# Side-chain changes in a minibinder against a CATRA-associated small protein

Sequence of the target, a CATRA-Associated Small Protein domain-containing protein from Cryptosporangium (possibly a single domain of it): MPGSESVSTLPAHLVDEFRHVLADLSGRWLLPSADWEAVESWVGRGEDALRTGDRDEFTQVVRELAFYGSGRAVDASRGSREGPPPRLRERTRRIIHTLRPPAHDEPR

Sequence of the 73-residue starting minibinder: MIEKLKKLSQEEIEKLKEFFYLQQQGRYSEEQEEIVEIGLEYMKEYLGGKSYKDLSDEEFFEVQRRIREIRAA

This is the structural model for those sequences.
């Protein structure tokens, strides 16, 4: 078997979910600073899982990240919420670009 | 259970659309905070009292697909 450790070794559906979560994270999430530290760690683990083709790890990453975005269950820290740190925002945009087909849509 | 995810009334769907839209805006008026609270209650009922961490992988991805459908509808 070719040992290509590329995106194509993971189910396309999971990769698609990761892209969606990263786009939401980058543009819409407001979280406490401590939560952004955890999110950065999960994003890094996701990149590693993409590189190695580790499906179980990647699934866990996607679920954990989506939890931050879908569940306002973190409202216990409703104090100072902020957007993603600038470097995380840039990192996620690069990951998303790498994971999508060459652009067909033009922003309006 | 997944079956509860499919039994949302039209009224609940409309409220969830507002809730999901507000989560994307990043700021809320006093009125919008109420919509967020109602949306959280509807999501809790929708999930049958489970939290996201209690969902199986299959249930979790079904919920994500449903949320996208509600946002697009």
């Amino acid at each position: 078997m070719p040992g290509s450790e590329s995106v194509s070794t993971l189910p396309a559906h999971l990769v698609d979910e990761f892209r969606h979560v990263l786009a939401d994270l980058s543009g819409r999430w407001l979280l406490p600073s401590a939560d952004w530290e955890a999110v950065e760690s999960w994003v890094g683990r996701g990149e590693d899982a993409l590189r190695t083709g580790d499906r179980d790890e990647f699934t866990q990453v996607v679920r954990e990240l989506a939890f931050y975005g879908s569940g306002r269950a973190v409202d216990a820290s409703r104090g100072s919420r902020e957007g993603p740190p600038p470097r995380l925002r840039e990192r996620t945009r690069r990951i998303i670009h790498t994971l999508r087909p060459p652009a067909h849509d033009e922003p309006r | 259970m997944i079956e509860k995810l499919k039994k949302l009334s039209q009224e609940e769907i409309e409220k969830l659309k507002e809730f999901f839209y507000l989560q994307q805006q990043g700021r809320y008026s006093e009125e919008q905070e109420e919509i967020v609270e109602i949306g959280l209650e509807y999501m809790k009922e929708y999930l049958g009292g489970k939290s996201y961490k209690d969902l199986s992988d299959e249930e979790f991805f079904e919920v994500q697909r449903r949320i996208r459908e509600i946002r697009a509808a």

The site was a largely helical surface of the target. In the starting design, binder helix 3 lay across target Leu14, Glu17, His20, Thr59, Arg63, Ala66 and Ser70, while the preceding binder loop met target Arg63 and Phe67. Binder helix 1 reached target Arg28, and helix 2 touched target Arg72.

All structures and binding effects described here were computed, not measured. Each step made one change to the running best, initially the starting design, and was compared with it.

## The contact face of helix 3

Step 1 introduced p.Phe60Tyr in binder helix 3, where the phenylalanine rested against target Arg63 and Ala66. The change was predicted to weaken binding. The variant could not be placed reliably on the target, so its contacts were unknown. Tyrosine adds a hydroxyl to the ring, which may have lacked room or a polar partner beside these residues.

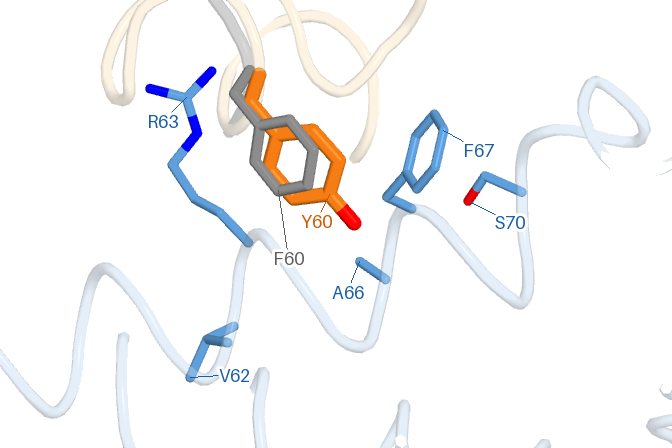
The p.Phe60Tyr variant is overlaid on the earlier design's pose near target Arg63, Ala66 and Phe67, with the old side chain in gray, the new one in orange and target residues in blue. Each close-up shows one of several predicted models, with close polar atoms joined by dashes; a bond that most other predictions lack is treated as absent in the text.

In step 2, p.Arg68Leu replaced a binder arginine that formed a salt bridge with target Glu17 and lay against target His20. Predicted affinity decreased, and no dependable binding mode emerged. Leucine is shorter and uncharged, so loss of the pairing with Glu17 was a likely cause.

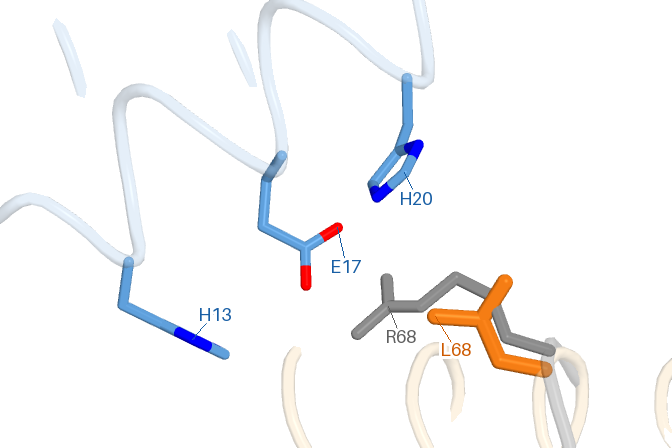
The p.Arg68Leu variant is overlaid on the earlier design's pose beside target His13, Glu17 and His20.

Step 3 tested p.Phe61Tyr at a binder ring that contacted target Leu14 and Thr59. Predicted binding was weaker, and the arrangement of the complex was uncertain. A hydroxyl pressed toward a partly nonpolar patch could be costly, since it would give up its hydrogen bonds to water.

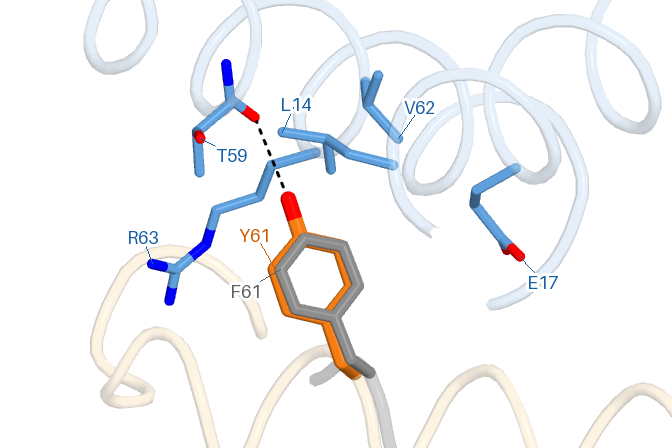
The p.Phe61Tyr change is shown with target Leu14, Glu17, Thr59, Val62 and Arg63.

Step 4 applied p.Phe61Ile to the same ring over target Leu14 and Thr59. This was predicted to impair binding, again without a trustworthy model of the complex. Isoleucine is nonpolar but smaller and branched, which suggested that the patch favored the size and flat shape of phenylalanine as well as its hydrophobicity.

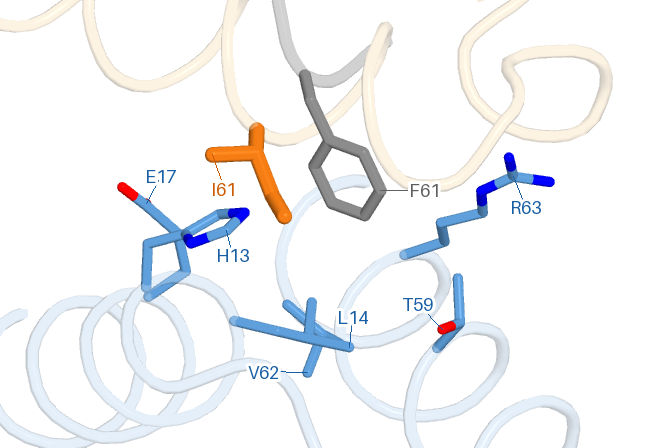
The p.Phe61Ile change is shown among target His13, Leu14, Glu17, Thr59, Val62 and Arg63.

## Helix 1 and the far end of helix 3

Step 5 made p.Gln25Arg in binder helix 1, at a glutamine with no consistent contact with the target. The change was predicted to strengthen binding, and the variant became the running best. The backbone of binder Arg25 accepted a hydrogen bond from target Arg81. A main-chain bond does not require arginine, so this contact alone did not explain the gain, although the longer side chain may have helped helix 1 settle against the target.

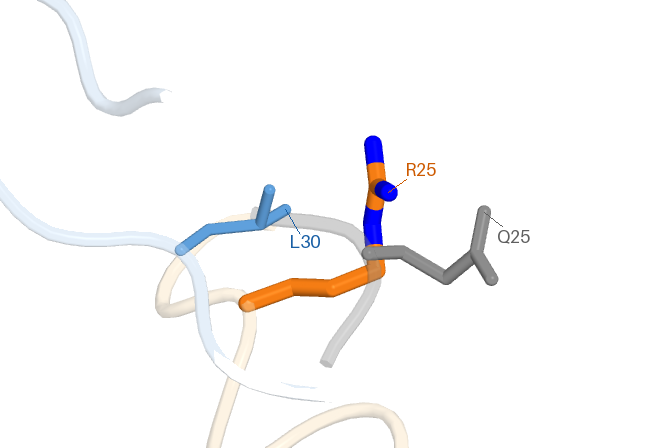
The p.Gln25Arg change is shown near target Leu30, with the old binder overlaid on the new pose.

In step 6, p.Arg71Leu altered a residue near the end of binder helix 3 that formed a salt bridge with target Asp24 but also sat near the positive charge of target Arg28. Predicted binding was essentially unchanged, and the arginine was retained. Leu71 only grazed target Arg28, while binder Gln24 gained a hydrogen bond to the backbone of target Gly69. Removing an attraction and a repulsion together may have left little net effect.

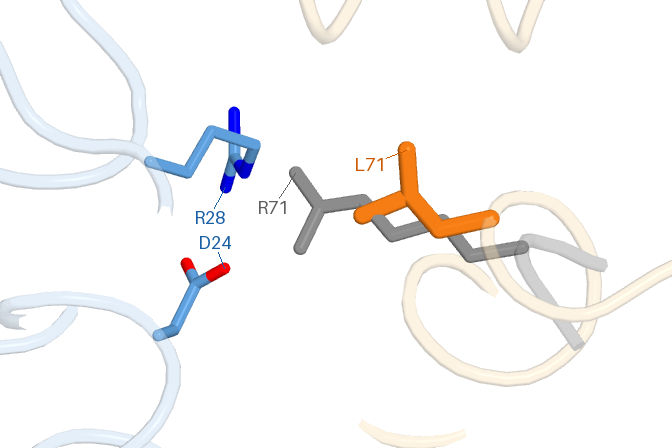
The p.Arg71Leu change is shown with target Asp24 and Arg28.

## The loop before helix 3 and the surface around target Arg63

Step 7 introduced p.Tyr52Arg in the binder loop, where the tyrosine touched target Arg72 and made a main-chain hydrogen bond to target Arg63. Predicted affinity stayed about the same, and the change was not carried forward. Arg52 kept the main-chain bond, lay against target Phe67 and hydrogen-bonded to target Ser70, while binder Phe60 also reached target Phe67. The new contacts apparently did no more than replace what tyrosine had supplied.

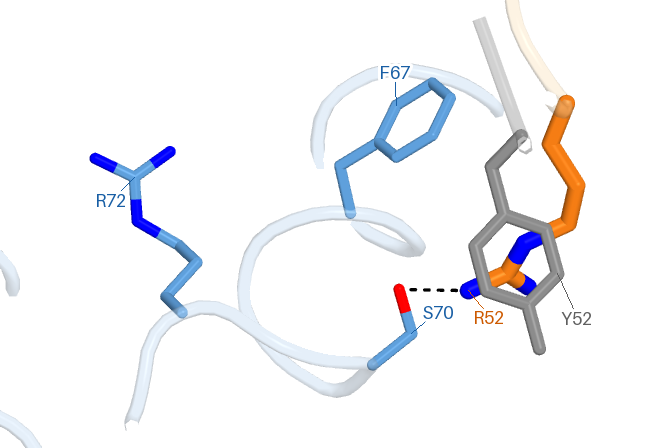
The p.Tyr52Arg change is shown with target Phe67, Ser70 and Arg72.

Step 8 tested p.Leu55Tyr in the same loop, at a binder leucine whose backbone was hydrogen-bonded to target Arg63. Predicted binding was reduced, and the variant had no well-defined position on the target. Tyrosine could in principle make the same backbone bond, so its bulkier ring may instead have disturbed the loop that presented it.

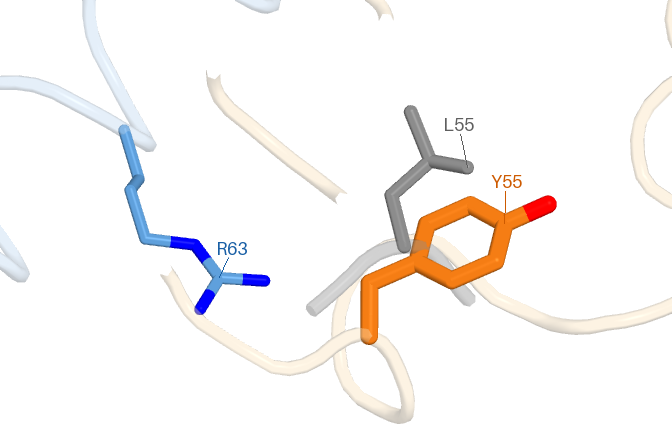
The p.Leu55Tyr change is shown beside target Arg63.

Step 9 applied p.Phe60Tyr to the running best, now carrying Arg25, in which binder Phe60 still lay against target Arg63 and Ala66. Predicted affinity decreased sharply. As in step 1, the complex could not be modelled with confidence. The agreement across both backgrounds supported the inference that this close-fitting spot had little tolerance for a hydroxyl.

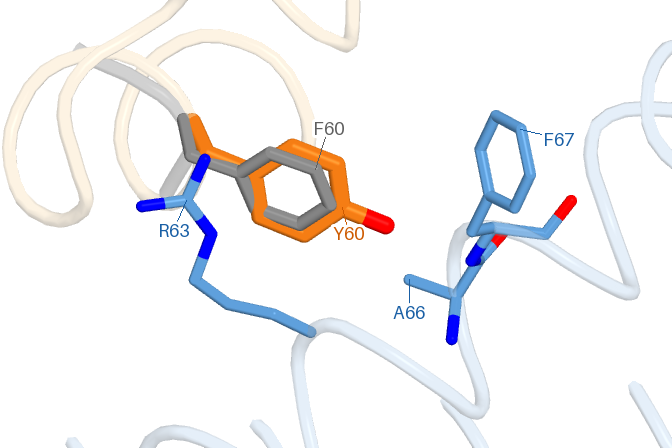
The p.Phe60Tyr variant is overlaid on the earlier design's pose beside target Arg63, Ala66 and Phe67.

## The surface around target Asp24, Arg28 and Ser70

In step 10, p.Ile67Lys replaced an isoleucine of binder helix 3 that did not regularly touch the target. Predicted binding was improved, and Lys67 joined Arg25 in the running best. The lysine itself only brushed target Ser70. Elsewhere, binder Gln23 met target Val74, and binder Gln24 formed a hydrogen bond to target Asp24 and a main-chain to main-chain bond with target Leu30. The benefit may therefore have been indirect, through a better seating of helix 1.

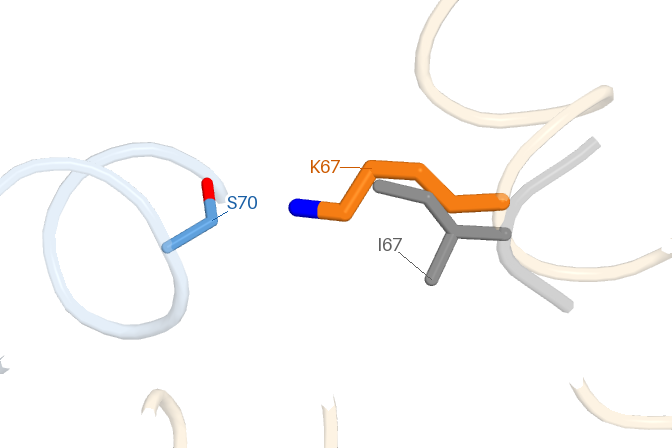
The p.Ile67Lys change is shown beside target Ser70.

Step 11 made p.Arg71Leu in this new background, where binder Arg71 still paired with target Asp24 close to target Arg28. The change was predicted to weaken binding. Leu71 made only marginal contact with Arg28, and the contacts of binder Gln23 with target Val74 and of binder Gln24 with target Asp24 disappeared. The salt bridge may here have helped hold helix 1 in place.

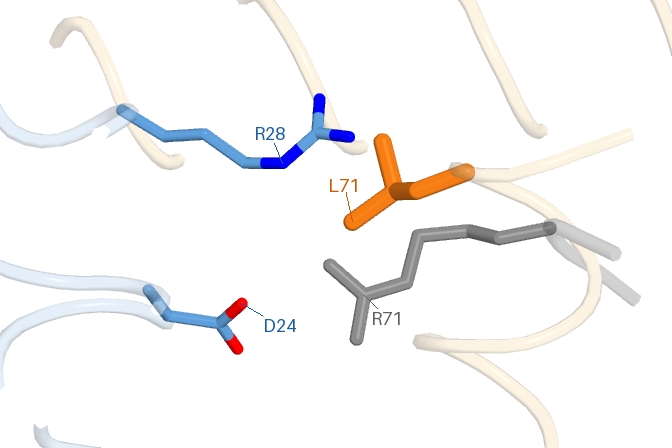
The p.Arg71Leu change is shown between target Asp24 and Arg28.

Step 12 introduced p.Gln24Glu in binder helix 1. The glutamine had hydrogen-bonded to target Asp24, rested on target Arg28 and Trp29, and paired its backbone with that of target Leu30. Predicted affinity increased, and the change was carried forward. Glu24 preserved the packing and the backbone pairing and added a salt bridge with target Arg28, which binder Arg71 now also lay against. The salt bridge probably outweighed the cost of bringing a negative charge near target Asp24, and it may have eased the repulsion between the two arginines.

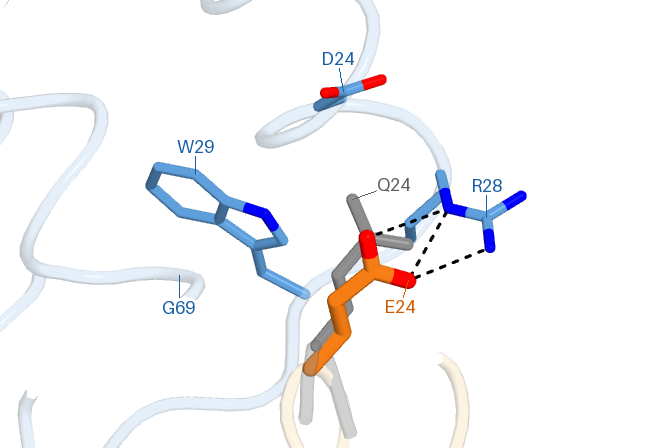
The p.Gln24Glu change is shown with target Asp24, Arg28, Trp29 and Gly69.

In step 13, p.Arg71Leu was tested with Glu24 present, when binder Arg71 both bridged to target Asp24 and leaned on target Arg28. Predicted binding was weaker. Leu71 scarcely reached Arg28, although binder Glu24 gained a hydrogen bond to target Trp29 and contact with target Gly69, and binder Gln64 bonded to target Ser70. These additions apparently did not make up for losing a positive charge near both target Asp24 and binder Glu24.

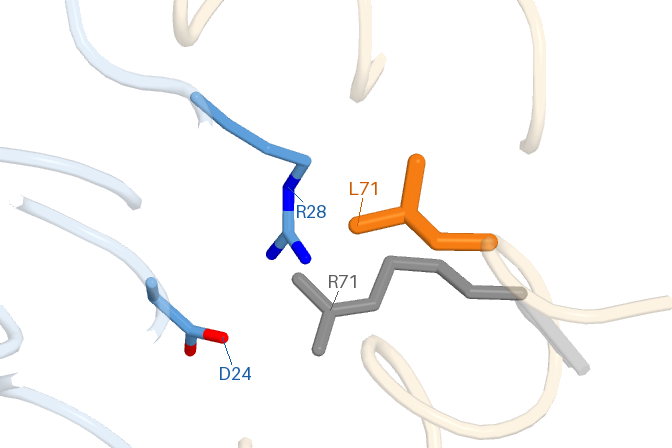
Target Asp24 and Arg28 are drawn beside the p.Arg71Leu change.

## Helix 1 and the loop that follows it

Step 14 tested p.Phe19Leu in binder helix 1, at a ring that made no persistent contact with the target. The change was predicted to impair binding. Leu19 likewise stayed clear of the target, and the only new contact was between binder Lys53 and target Phe67. The interface did not account for the loss, which may have arisen from poorer packing within the binder.

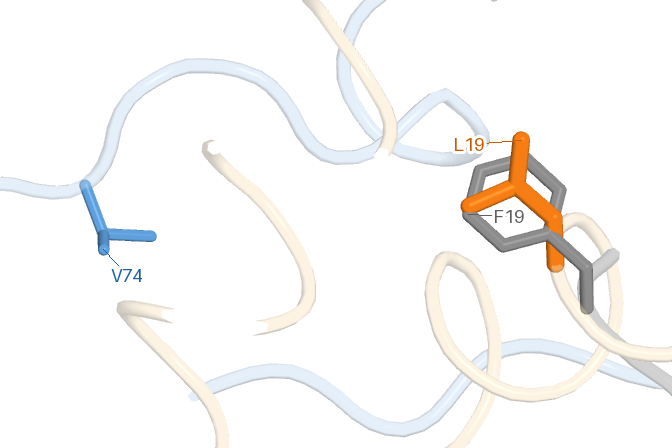
The p.Phe19Leu change is shown with target Val74.

Step 15 made p.Tyr28Asn in the binder loop after helix 1, where the tyrosine lay against target Val74 and Asp75. Predicted binding was stronger, and the running best now carried Glu24, Arg25, Asn28 and Lys67. Asn28 had no stable contact with the target, and binder Arg27 came near the similarly charged target Arg81. Neither observation explained the gain. Asparagine often suits turns, so it may have favored a better loop conformation.

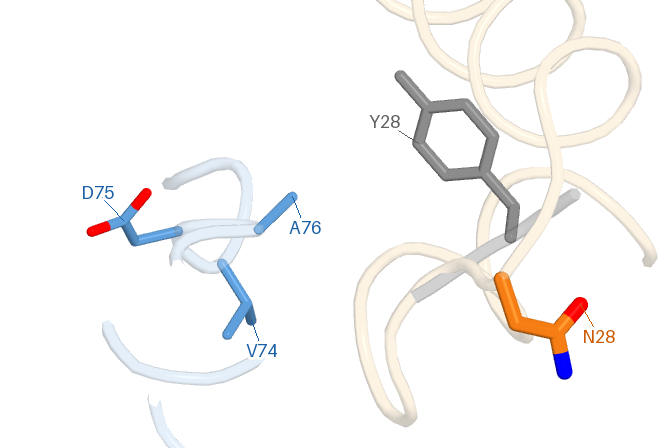
The p.Tyr28Asn change is shown with target Val74, Asp75 and Ala76.

## Helix 3 from target Leu14 to Arg28

In step 16, p.Phe61Gln replaced a binder ring that by then contacted target Leu14, Glu17, Thr59, Val62 and Arg63. Predicted affinity decreased. Gln61 touched only target His13, and binder Arg65 lost its salt bridge with target Glu17. Binder Phe60 gained contact with target Glu17 and Val62, and binder Gln64 hydrogen-bonded to Glu17, but this apparently did not compensate. Together with the tyrosine and isoleucine variants, the result suggested that the patch preferred a flat, wholly nonpolar ring.

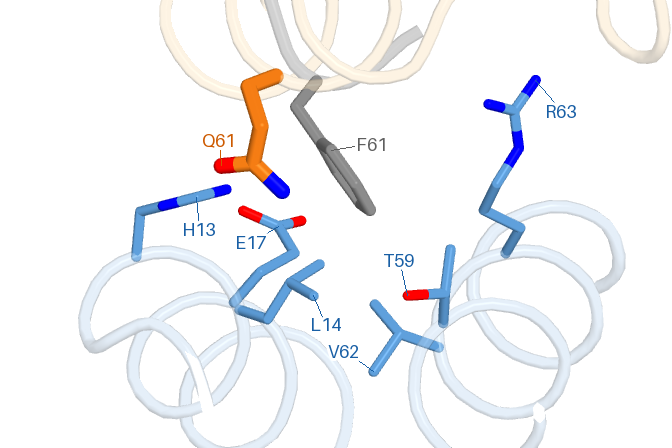
The p.Phe61Gln change is shown among target His13, Leu14, Glu17, Thr59, Val62 and Arg63.

Step 17 applied p.Arg71Leu to the design containing Asn28, in which binder Arg71 kept its salt bridge with target Asp24 and its contact with target Arg28. Predicted binding was about equal, and the running best was retained. Leu71 again made little contact with Arg28. Binder Glu24 no longer lay against Arg28, but it bonded to target Trp29 and touched target Gly69, while binder Arg68 formed a salt bridge with target Asp24. This substitute pairing may have covered for the missing arginine, whose value seemed to depend on its surroundings.

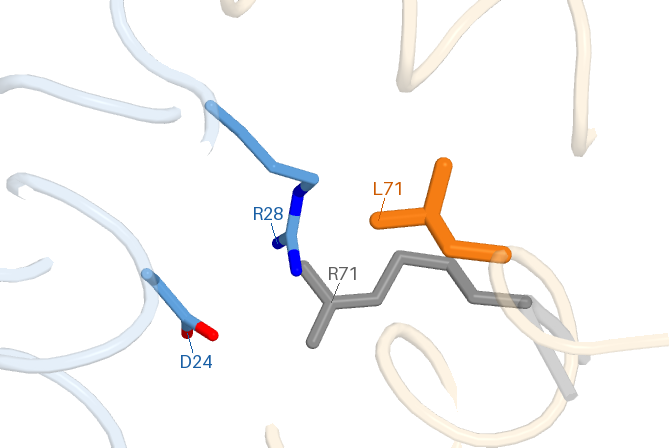
The p.Arg71Leu change is drawn with target Asp24 and Arg28.

## Binder contacts with target Leu30 and Phe67

Step 18 introduced p.Arg25Tyr in binder helix 1, where the arginine now hydrogen-bonded to the backbone of target Arg28 and lay along target Leu30. Predicted binding was greatly reduced. Tyr25 contacted both target residues but lacked the hydrogen bond. Because glutamine had also been less favorable here, the position probably benefited from the combined reach, flexibility and hydrogen-bond donors of arginine.

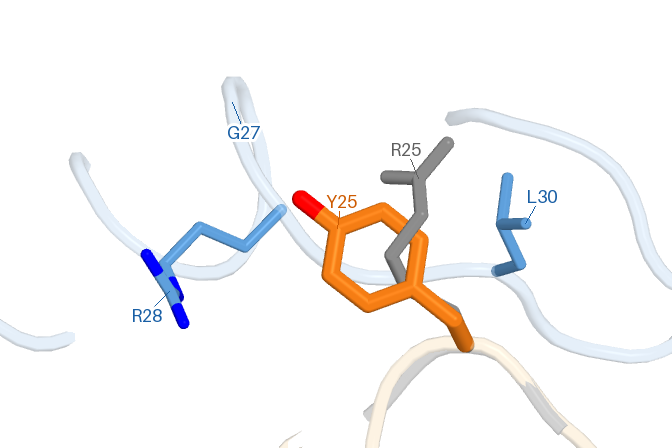
The p.Arg25Tyr change is shown with target Gly27, Arg28 and Leu30.

In step 19, p.Tyr52Phe removed the hydroxyl from a binder loop residue that rested on target Phe67 and Ser70 and made a main-chain hydrogen bond to target Arg63. Predicted affinity was essentially unaltered, and the tyrosine was kept. Phe52 made only light contact with target Arg63 and Ser70. As arginine had also been tolerated, the position appeared to depend little on any one side chain.

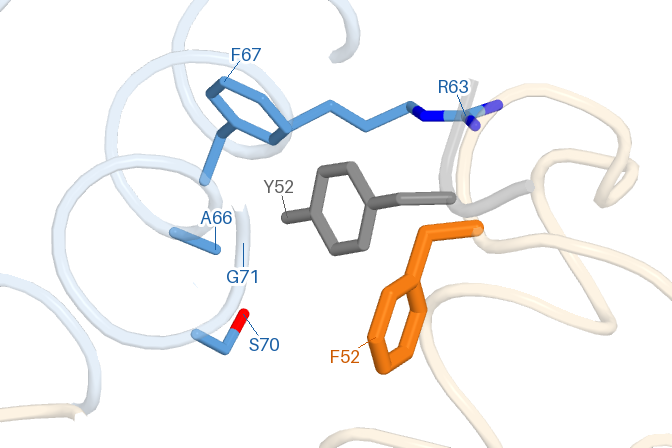
The p.Tyr52Phe change is shown with target Arg63, Ala66, Phe67, Ser70 and Gly71.

## The complete interface

The best design overall was the one from step 15, p.Gln24Glu/p.Gln25Arg/p.Tyr28Asn/p.Ile67Lys. Its predicted binding was much stronger than that of the starting design, and its interface was modelled with confidence. In this complex, binder Lys67 hydrogen-bonded to the backbone of target Gly69, and binder Arg27 to that of target Val74.

Sequence of the final design: MIEKLKKLSQEEIEKLKEFFYLQERGRNSEEQEEIVEIGLEYMKEYLGGKSYKDLSDEEFFEVQRRKREIRAA

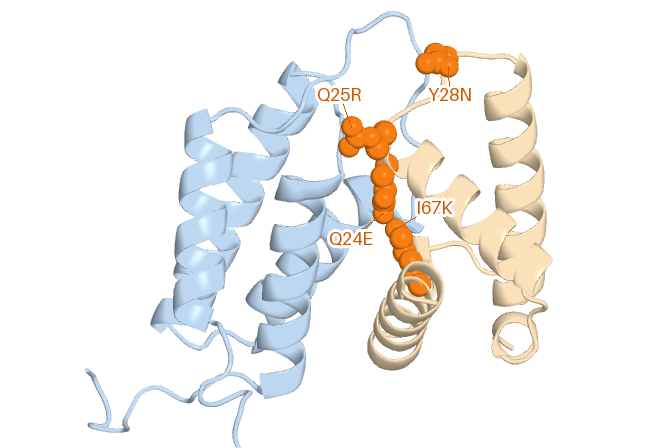
The whole final complex is shown with the target in pale blue, the binder in pale orange and the side chains that differ from the start as orange spheres.

The predictions favored a nonpolar core on binder helix 3, with Phe60 against target Arg63 and Ala66, and Phe61 over target Leu14, Thr59 and Val62. Charged partners surrounded it. Binder Arg68 paired with target Glu17, and binder Arg71 with target Asp24, where leucine was at best neutral. Binder Asp57 and Arg65 formed salt bridges with target Arg63 and Glu17, respectively, but were never varied.

On helix 1, the predictions favored glutamate at binder position 24 to meet target Arg28, and arginine at position 25 to reach the target backbone beside Leu30. Lysine at 67 and asparagine at 28 were also preferred, possibly for indirect reasons, while position 52 accepted tyrosine, phenylalanine or arginine.

The changes to avoid, according to the predictions, were a hydroxyl on either core ring, isoleucine or glutamine at 61, loss of the arginine at 68, tyrosine at 25 or 55, and leucine in place of Phe19, even though that ring lay outside the interface.